# Fitting a minibinder to the strand edge of a mycobacterial AMP-binding domain

An exposed β-strand edge offers backbone hydrogen bonds, but water already satisfies them. A binder has to replace that water while also accommodating the surrounding side chains, here a mix of greasy and charged ones. Our target is an AMP-dependent synthetase/ligase domain-containing protein from an unclassified Mycobacterium, and the binder has 71 residues.

Target sequence: MLLIHDIAANNARRYPNKIALIDGDRRHSWSQLDDRARRLANVLLDRGLQAGDRVVVIARNCIEWPEISFGLSYAGLVAIPVNIRLAPDEVVHIVDDSGARAAIVHGDQFDRFAVPLV

Starting binder: MLSLKEVARKLAKKGYIFVFMQLPDSNSFSLIVFDKEGNVVGEIENAKNEEEFKEKLLELLEEIEEEEEEQ

Predicted structure:
């Protein structure tokens, strides 16, 4: 069975210095992307999330999106991506109804979505 | 003394990731903040209610913004 994070792990092993992601001036090689994903996963598990827990993700397509996706995969967490064109009240409803144990909010979405979640 | 919105706007372009957690067993509110390098630069652990969480959140964001200006 191929897991999502296997893509990051295999490419980091085979092509560690090859650039995997470009977003404006920001770039990640496969080794950087894999390392960032693993670090994210370790922190989430260390702070009490467990395999199978649902995590809402509030971010647009950006360089951090793949690392979040791979990180959740490494941690065995279930990503619930949210359409950021939804109204903040609708997103709060999704978080409440999903049973999610966490919500990941990218900084560029913080002002719009983080205040309502609190 | 910046509002939560003002601090959020200053940090929005810096690639930060905010992880909000409410673990059912504890009924507490937690936050982890990652910078654009993927390092944990702050967190709130086990705030007991929304009011305490908001107070701690504002303090944390002001602290992070202050450190960014020093660099």
């Amino acid at each position: 069975m191929l897991l999502i994070h296997d893509i990051a792990a295999n490419n980091a092993r085979r092509y560690p210095n090859k650039i995997a992601l470009i977003d404006g001036d920001r770039r990640h090689s496969w080794s950087q992307l894999d390392d960032r994903a693993r670090r994210l996963a370790n922190v989430l598990l260390d702070r009490g999330l467990q395999a199978g827990d649902r995590v809402v993700v509030i971010a647009r397509n950006c360089i951090e999106w793949p690392e979040i996706s791979f990180g959740l995969s490494y941690a065995g967490l279930v990503a619930i991506p949210v359409n950021i064109r939804l109204a903040p009240d609708e997103v709060v409803h999704i978080v409440d109804d999903s049973g999610a144990r966490a919500a990941i909010v990218h900084g560029d979405q913080f002002d719009r979505f983080a205040v309502p979640l609190v | 003394m910046l509002s939560l919105k003002e601090v959020a706007r200053k940090l929005a372009k810096k690639g930060y990731i905010f992880v909000f957690m409410q673990l059912p067993d504890s009924n507490s509110f937690s936050l982890i903040v990652f910078d654009k390098e993927g390092n944990v630069v702050g967190e709130i652990e086990n705030a007991k209610n929304e009011e305490e969480f908001k107070e701690k959140l504002l303090e944390l964001l002001e602290e992070i913004e202050e450190e960014e200006e020093e660099q």

Every structure here is modeled, and every binding verdict is a prediction drawn from the modeled interface rather than a measurement.

The binder's first strand pairs with the target backbone at A103 and V105. Its helices lie near target F110, D111 and V118, while its second strand and the following loop meet the target helix running through R36 and R47. Each mutant is built on, and compared with, the best design so far, which we call the template.

## The paired strand and its neighbors

Binder A12 grazes target G107 and D108. Binder F18 pairs with target V105 and packs against G107 and F110, and binder V19 rests on target L44 and I104. Which way does affinity move with A12→M, F18→M and V19→T?

Prediction: Sharply downward. M12 reaches target G107 and D108, but M18 loses G107 and T19 loses L44. Thinner hydrophobic packing along the strand is a plausible cause, though no single mutation can be blamed.

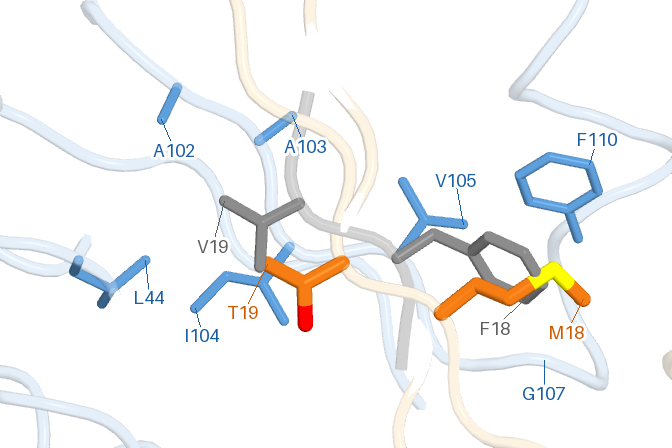
F18→M and V19→T near target L44, I104, V105 and F110, with old side chains gray, new ones orange and target residues blue. Here and below, any dashes link polar atoms that lie close in one sampled model; the text goes by what most predictions agree on, which may be fewer bonds.

What's the likely effect of V19→I alone, adding a carbon to the side chain that touches target L44 and I104?

Prediction: Likely a loss in binding. I19 keeps both partners, but binder E37 loses its backbone hydrogen bonds to target R36 and R39. The extra bulk may nudge the binder out of position.

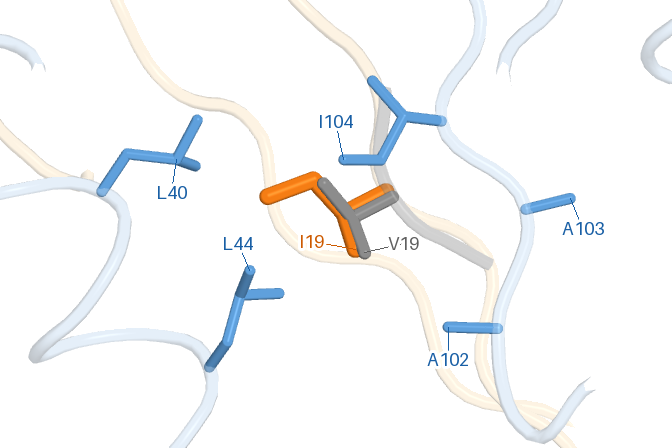
V19→I with target L40, L44 and I104.

Binder M21 lies on target R47 and L49, P24 packs against target R101, and E50 only brushes target V118. Do M21→W, P24→E and E50→W compromise binding?

Prediction: Yes, they compromise it. W21 trades target L49 for A102, E24 hardly reaches R101, and W50 settles on V115 and V118. Binder K54 and L61 lose their contacts, so the bulky rings may be displacing the second helix.

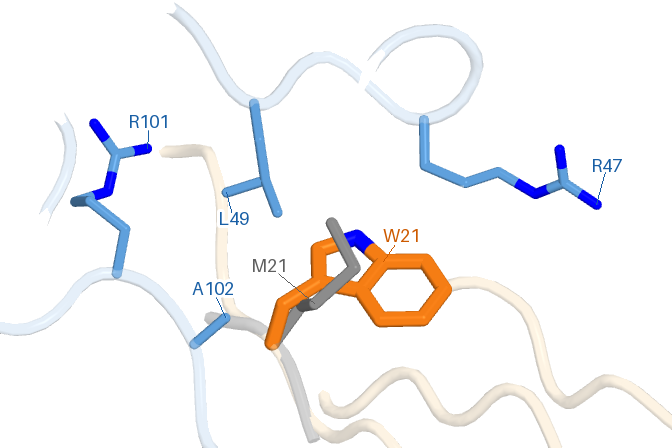
M21→W beside target R47, L49, R101 and A102.

Binder F20 pairs with target A103 and packs among V105, F110, A114 and V118. Binder L4 skims target F110 and V115, and the backbone of binder K36 bonds to target R36. Might the L4→A, F20→Y, K36→A mutant bind more poorly?

Prediction: Yes, poorer binding is expected. A4 has no steady contact, A36 keeps the backbone bond, and Y20 loses target V118. A hydroxyl may be costly in such oily surroundings, although it is not tested alone.

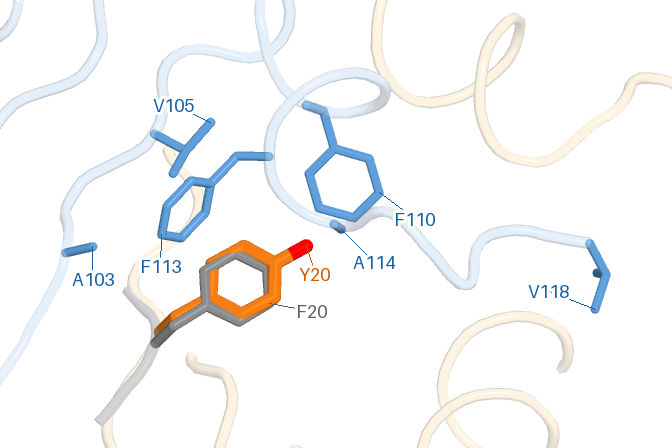
F20→Y among target V105, F110, A114 and V118.

Binder F34 covers target L40 and V43, and binder L61 touches target F110. What do F34→P and L61→V, together with F20→Y in that same hydrophobic patch, do to the strength of the complex?

Prediction: They weaken it. Y20 hydrogen-bonds to the backbone of target A114 and reaches L117, but leaves F110 and V118. P34 scarcely touches its partners and V61 falls short of the target. The lost packing probably outweighs the new bond, and proline may also disturb the second strand.

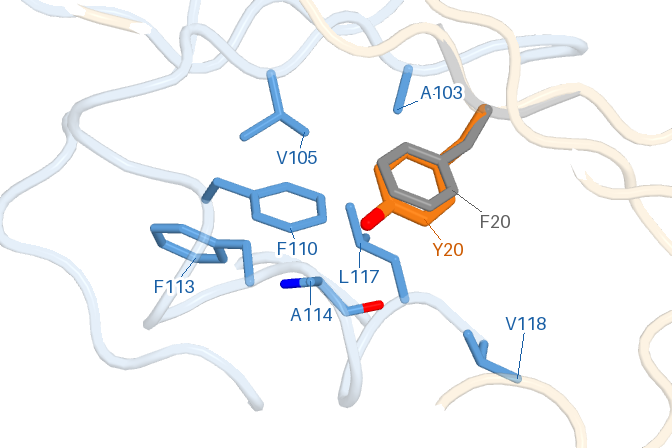
F20→Y with target V105, F110, A114, L117 and V118.

Binder F18 sits on target G107 and F110, P24 sits on target R101, and E37 bonds through its backbone to target R36 and R39. Where does affinity go with F18→W, P24→M and E37→Y?

Prediction: Downward. W18 swaps packing on target G107 for V105, M24 barely meets R101, and Y37 loses the R39 bond. Any of these could contribute.

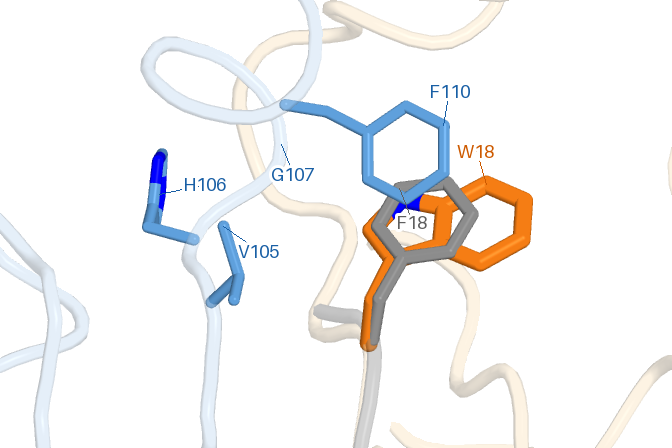
F18→W near target V105, G107 and F110.

## The first helix and the loops

Binder A12, in the first helix, makes only glancing contact with target G107 and D108. What's the likely effect of A12→N?

Prediction: Likely a gain in binding, and this mutant becomes the template. N12 itself has no steady target contact. Instead, binder K13 packs on target G107 and F110 and forms a salt bridge with D111, while binder K5 lets go of D111. The benefit seems indirect, perhaps from a repositioned helix.

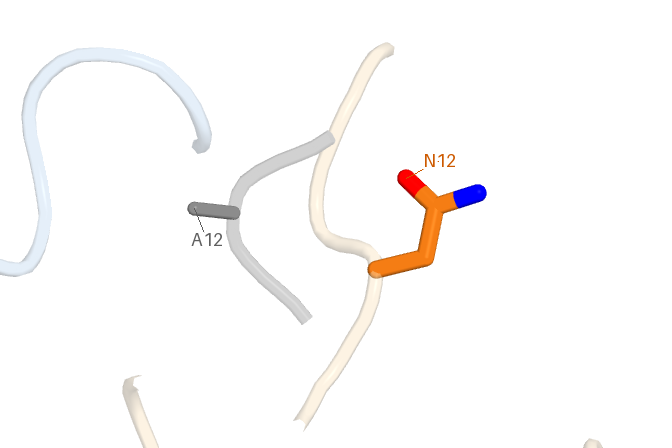
A12→N, with the old binder laid onto the new pose and no target residue close enough to draw.

In this template, the backbone of binder K36 hydrogen-bonds to target R26 and R36. Does K36→D compromise binding?

Prediction: Yes, it does. D36 keeps only the bond to target R36, and binder K13 loses its contacts, salt bridge included. An acid might seem a natural partner for arginines, but it forms no salt bridge here, and the local contacts don't clearly explain the drop.

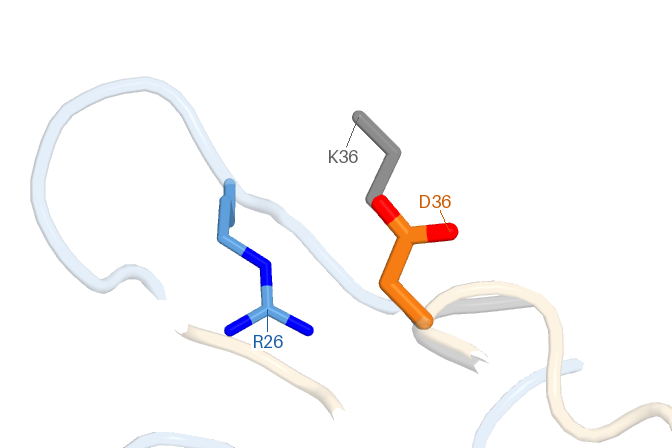
K36→D near target R26.

Binder Q22, just past the paired strand, makes a backbone-to-backbone bond with target R101. Might the Q22→F mutant bind more poorly?

Prediction: No, it should bind better, so F22 is carried forward. It keeps that bond and packs against target V95, R101, A102 and A103, probably burying nonpolar surface that glutamine left unused. Meanwhile binder R9 takes over the salt bridge to target D111 from K13.

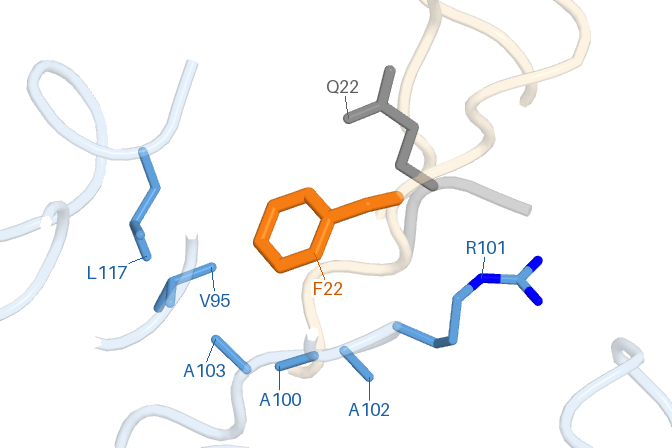
Q22→F with target V95, R101, A102 and A103.

Binder N12 now hydrogen-bonds to target D111 and the backbone of F110. Binder Y16 pairs its backbone with target G107, and M21 still lies on target R47 and L49. What do N12→G, Y16→F and M21→L do to the complex?

Prediction: They strengthen it, and all three join the template. G12 gives up the hydrogen bonds, while F16 and L21 keep their predecessors' contacts. Binder I17 gains target H106, and binder L23 gains target G48. A subtly better fit is possible, but the contacts single out no mutation.

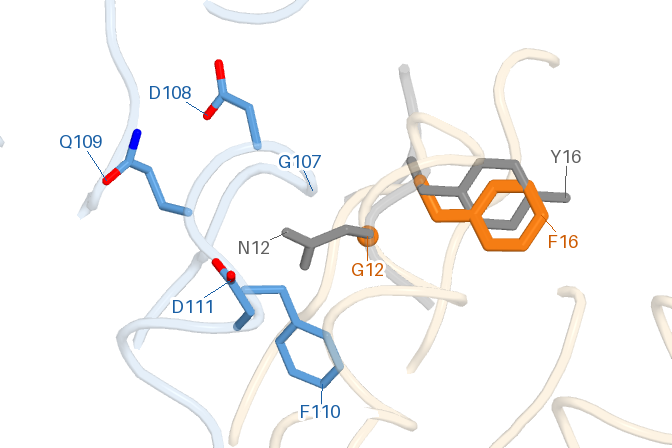
N12→G and Y16→F near target G107, D108, F110 and D111.

## Around target R101 and V118

Binder P24 rests against target R101. Which direction does affinity take with P24→L?

Prediction: Steeply downward. L24 hardly touches R101, and farther away, binder L4, K5 and R9 lose contacts with target V115 and D111. Proline restricts the backbone, so it may hold this loop in a shape that seats the whole binder. That would fit the earlier mutants carrying glutamate or methionine here.

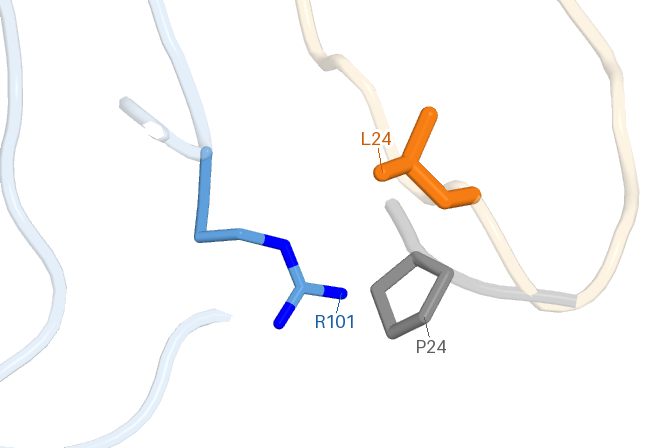
P24→L beside target R101.

Binder R9 forms the salt bridge with target D111, P24 touches target R101, and E50 now packs on target V118. What's the likely effect of combining R9→N, P24→L and E50→F?

Prediction: Likely a large loss in binding. N9 has no steady contact, L24 again barely reaches R101, and F50 stays on V118. Since P24→L alone is predicted to be very costly, this mutant says little about the other two mutations.

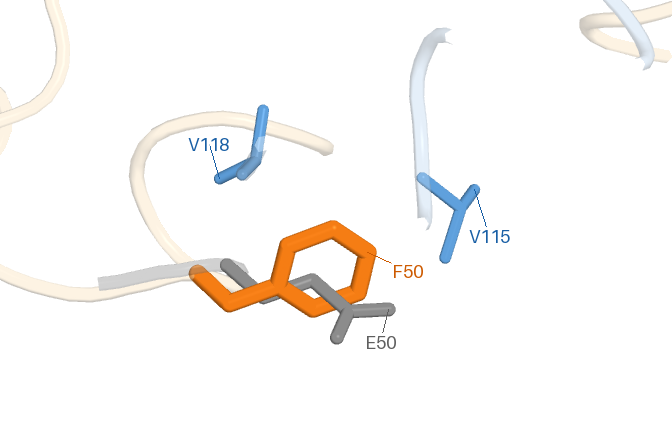
E50→F near target V115 and V118.

Binder F22 packs on target V95, R101, A102 and A103. Does F22→M compromise binding?

Prediction: No, it roughly matches the template, which keeps F22. Methionine reaches the same residues and preserves the backbone bond. The site appears to reward a sizable hydrophobic side chain, aromatic or not.

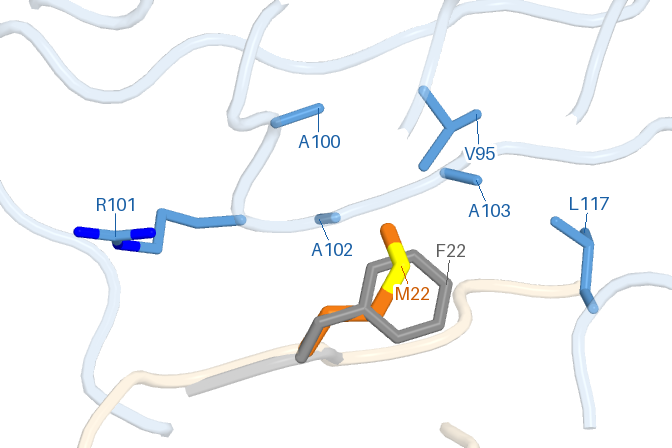
F22→M with target V95, R101, A102 and A103.

## Along the arginine-rich helix and back to V118

Binder L21 lies on target R47 and L49. Might the L21→P mutant bind more poorly?

Prediction: No, binding should be similar, and L21 stays. P21 leaves both partners and only brushes target R101 and A102. That packing seems dispensable, and this end of the strand apparently tolerates proline.

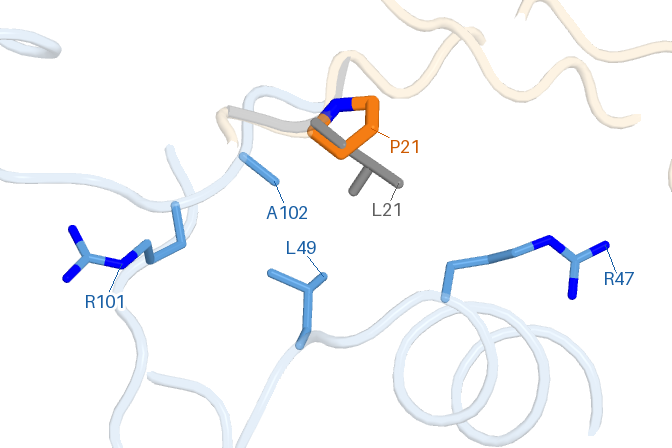
L21→P near target R47, L49, R101 and A102.

Binder K36 bonds through its backbone to target R26 and R36. What does K36→S do to the strength of the complex?

Prediction: Nothing notable, so the template stands. S36 loses the R26 bond just as aspartate did, so that loss alone is unlikely to explain the earlier drop. Aspartate's charge, or the different template, may account for it.

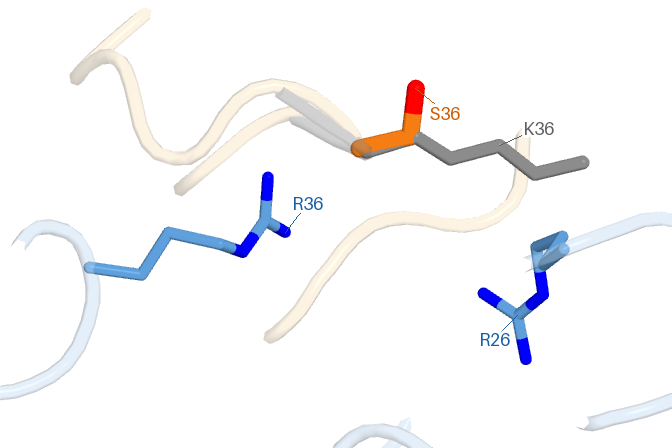
K36→S with target R26 and R36.

Binder E37 makes backbone hydrogen bonds to target R36 and R39. Which way does affinity move with the charge reversal E37→R?

Prediction: It stays about where it was, and E37 is retained. R37 keeps both bonds, probably because they don't depend on the side chain. Binder P24 slips off target R101 here at no clear cost, suggesting that this proline matters more for shape than for contact.

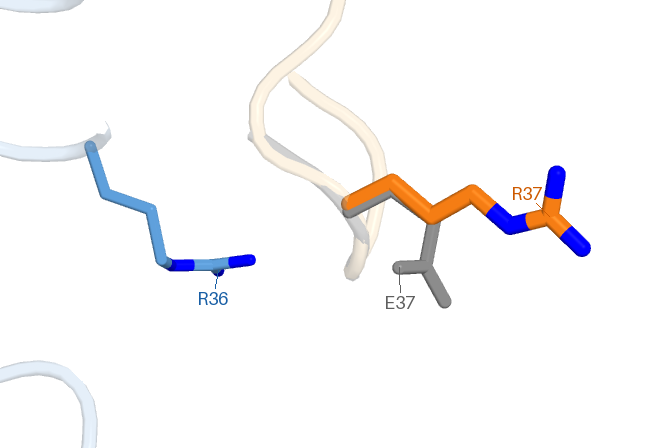
E37→R beside target R36.

Binder E50 packs against target V118. What's the likely effect of E50→F on its own?

Prediction: Likely a large loss in binding. F50 still touches V118, but binder L4, K5 and R9 lose contacts with target V115 and D111, as with P24→L. A bulky ring may shift the helices, which would also fit the tryptophan mutant, though the local contact offers no explanation.

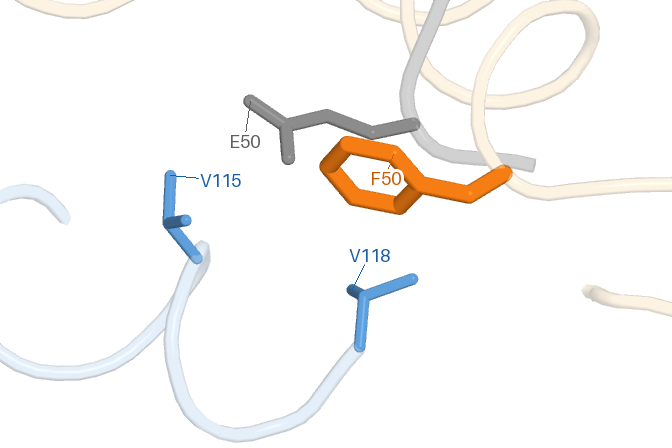
E50→F with target V115 and V118.

## What this target wants

The best design overall carries A12→G, Y16→F, M21→L and Q22→F. It is predicted to bind far better than the start, with a confidently modeled interface.

Final binder: MLSLKEVARKLGKKGFIFVFLFLPDSNSFSLIVFDKEGNVVGEIENAKNEEEFKEKLLELLEEIEEEEEEQ

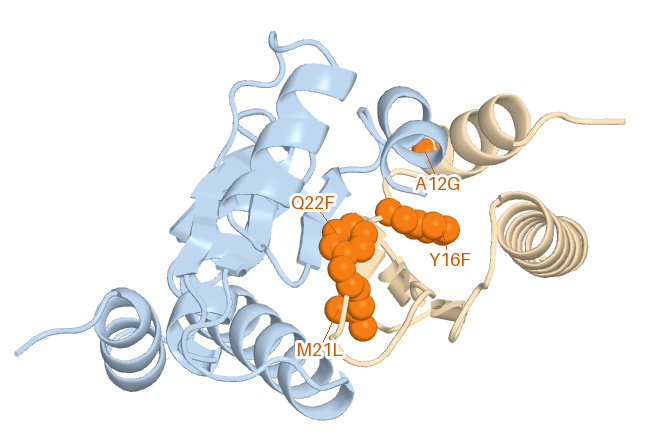
The final complex, with the target pale blue, the binder pale orange and side chains that differ from the start as orange spheres.

The predictions favor a strand whose backbone pairs binder positions 16, 18, 20 and 22 with target G107, V105, A103 and R101. They favor phenylalanine at 18 and 20 against target F110, though the alternatives appear only in combined mutants, and valine over isoleucine at 19. The clearest lesson is a sizable hydrophobic residue, phenylalanine or methionine, at binder position 22 beside target V95.

Around that core, the favored model places binder I32 and F34 on the target helix at V43, with salt bridges from binder R9 to target D111 and from binder E43 to target R47. The loop at binder 36–38 works mainly through its backbone. Serine at 36, arginine at 37 and proline at 21 each look tolerable, and position 12 needs no steady contact.

The predictions argue against aspartate at binder position 36, and most strongly against replacing binder P24 with leucine or E50 with a bulky aromatic. Both of those positions touch little of the target, yet may govern how the rest of the binder sits.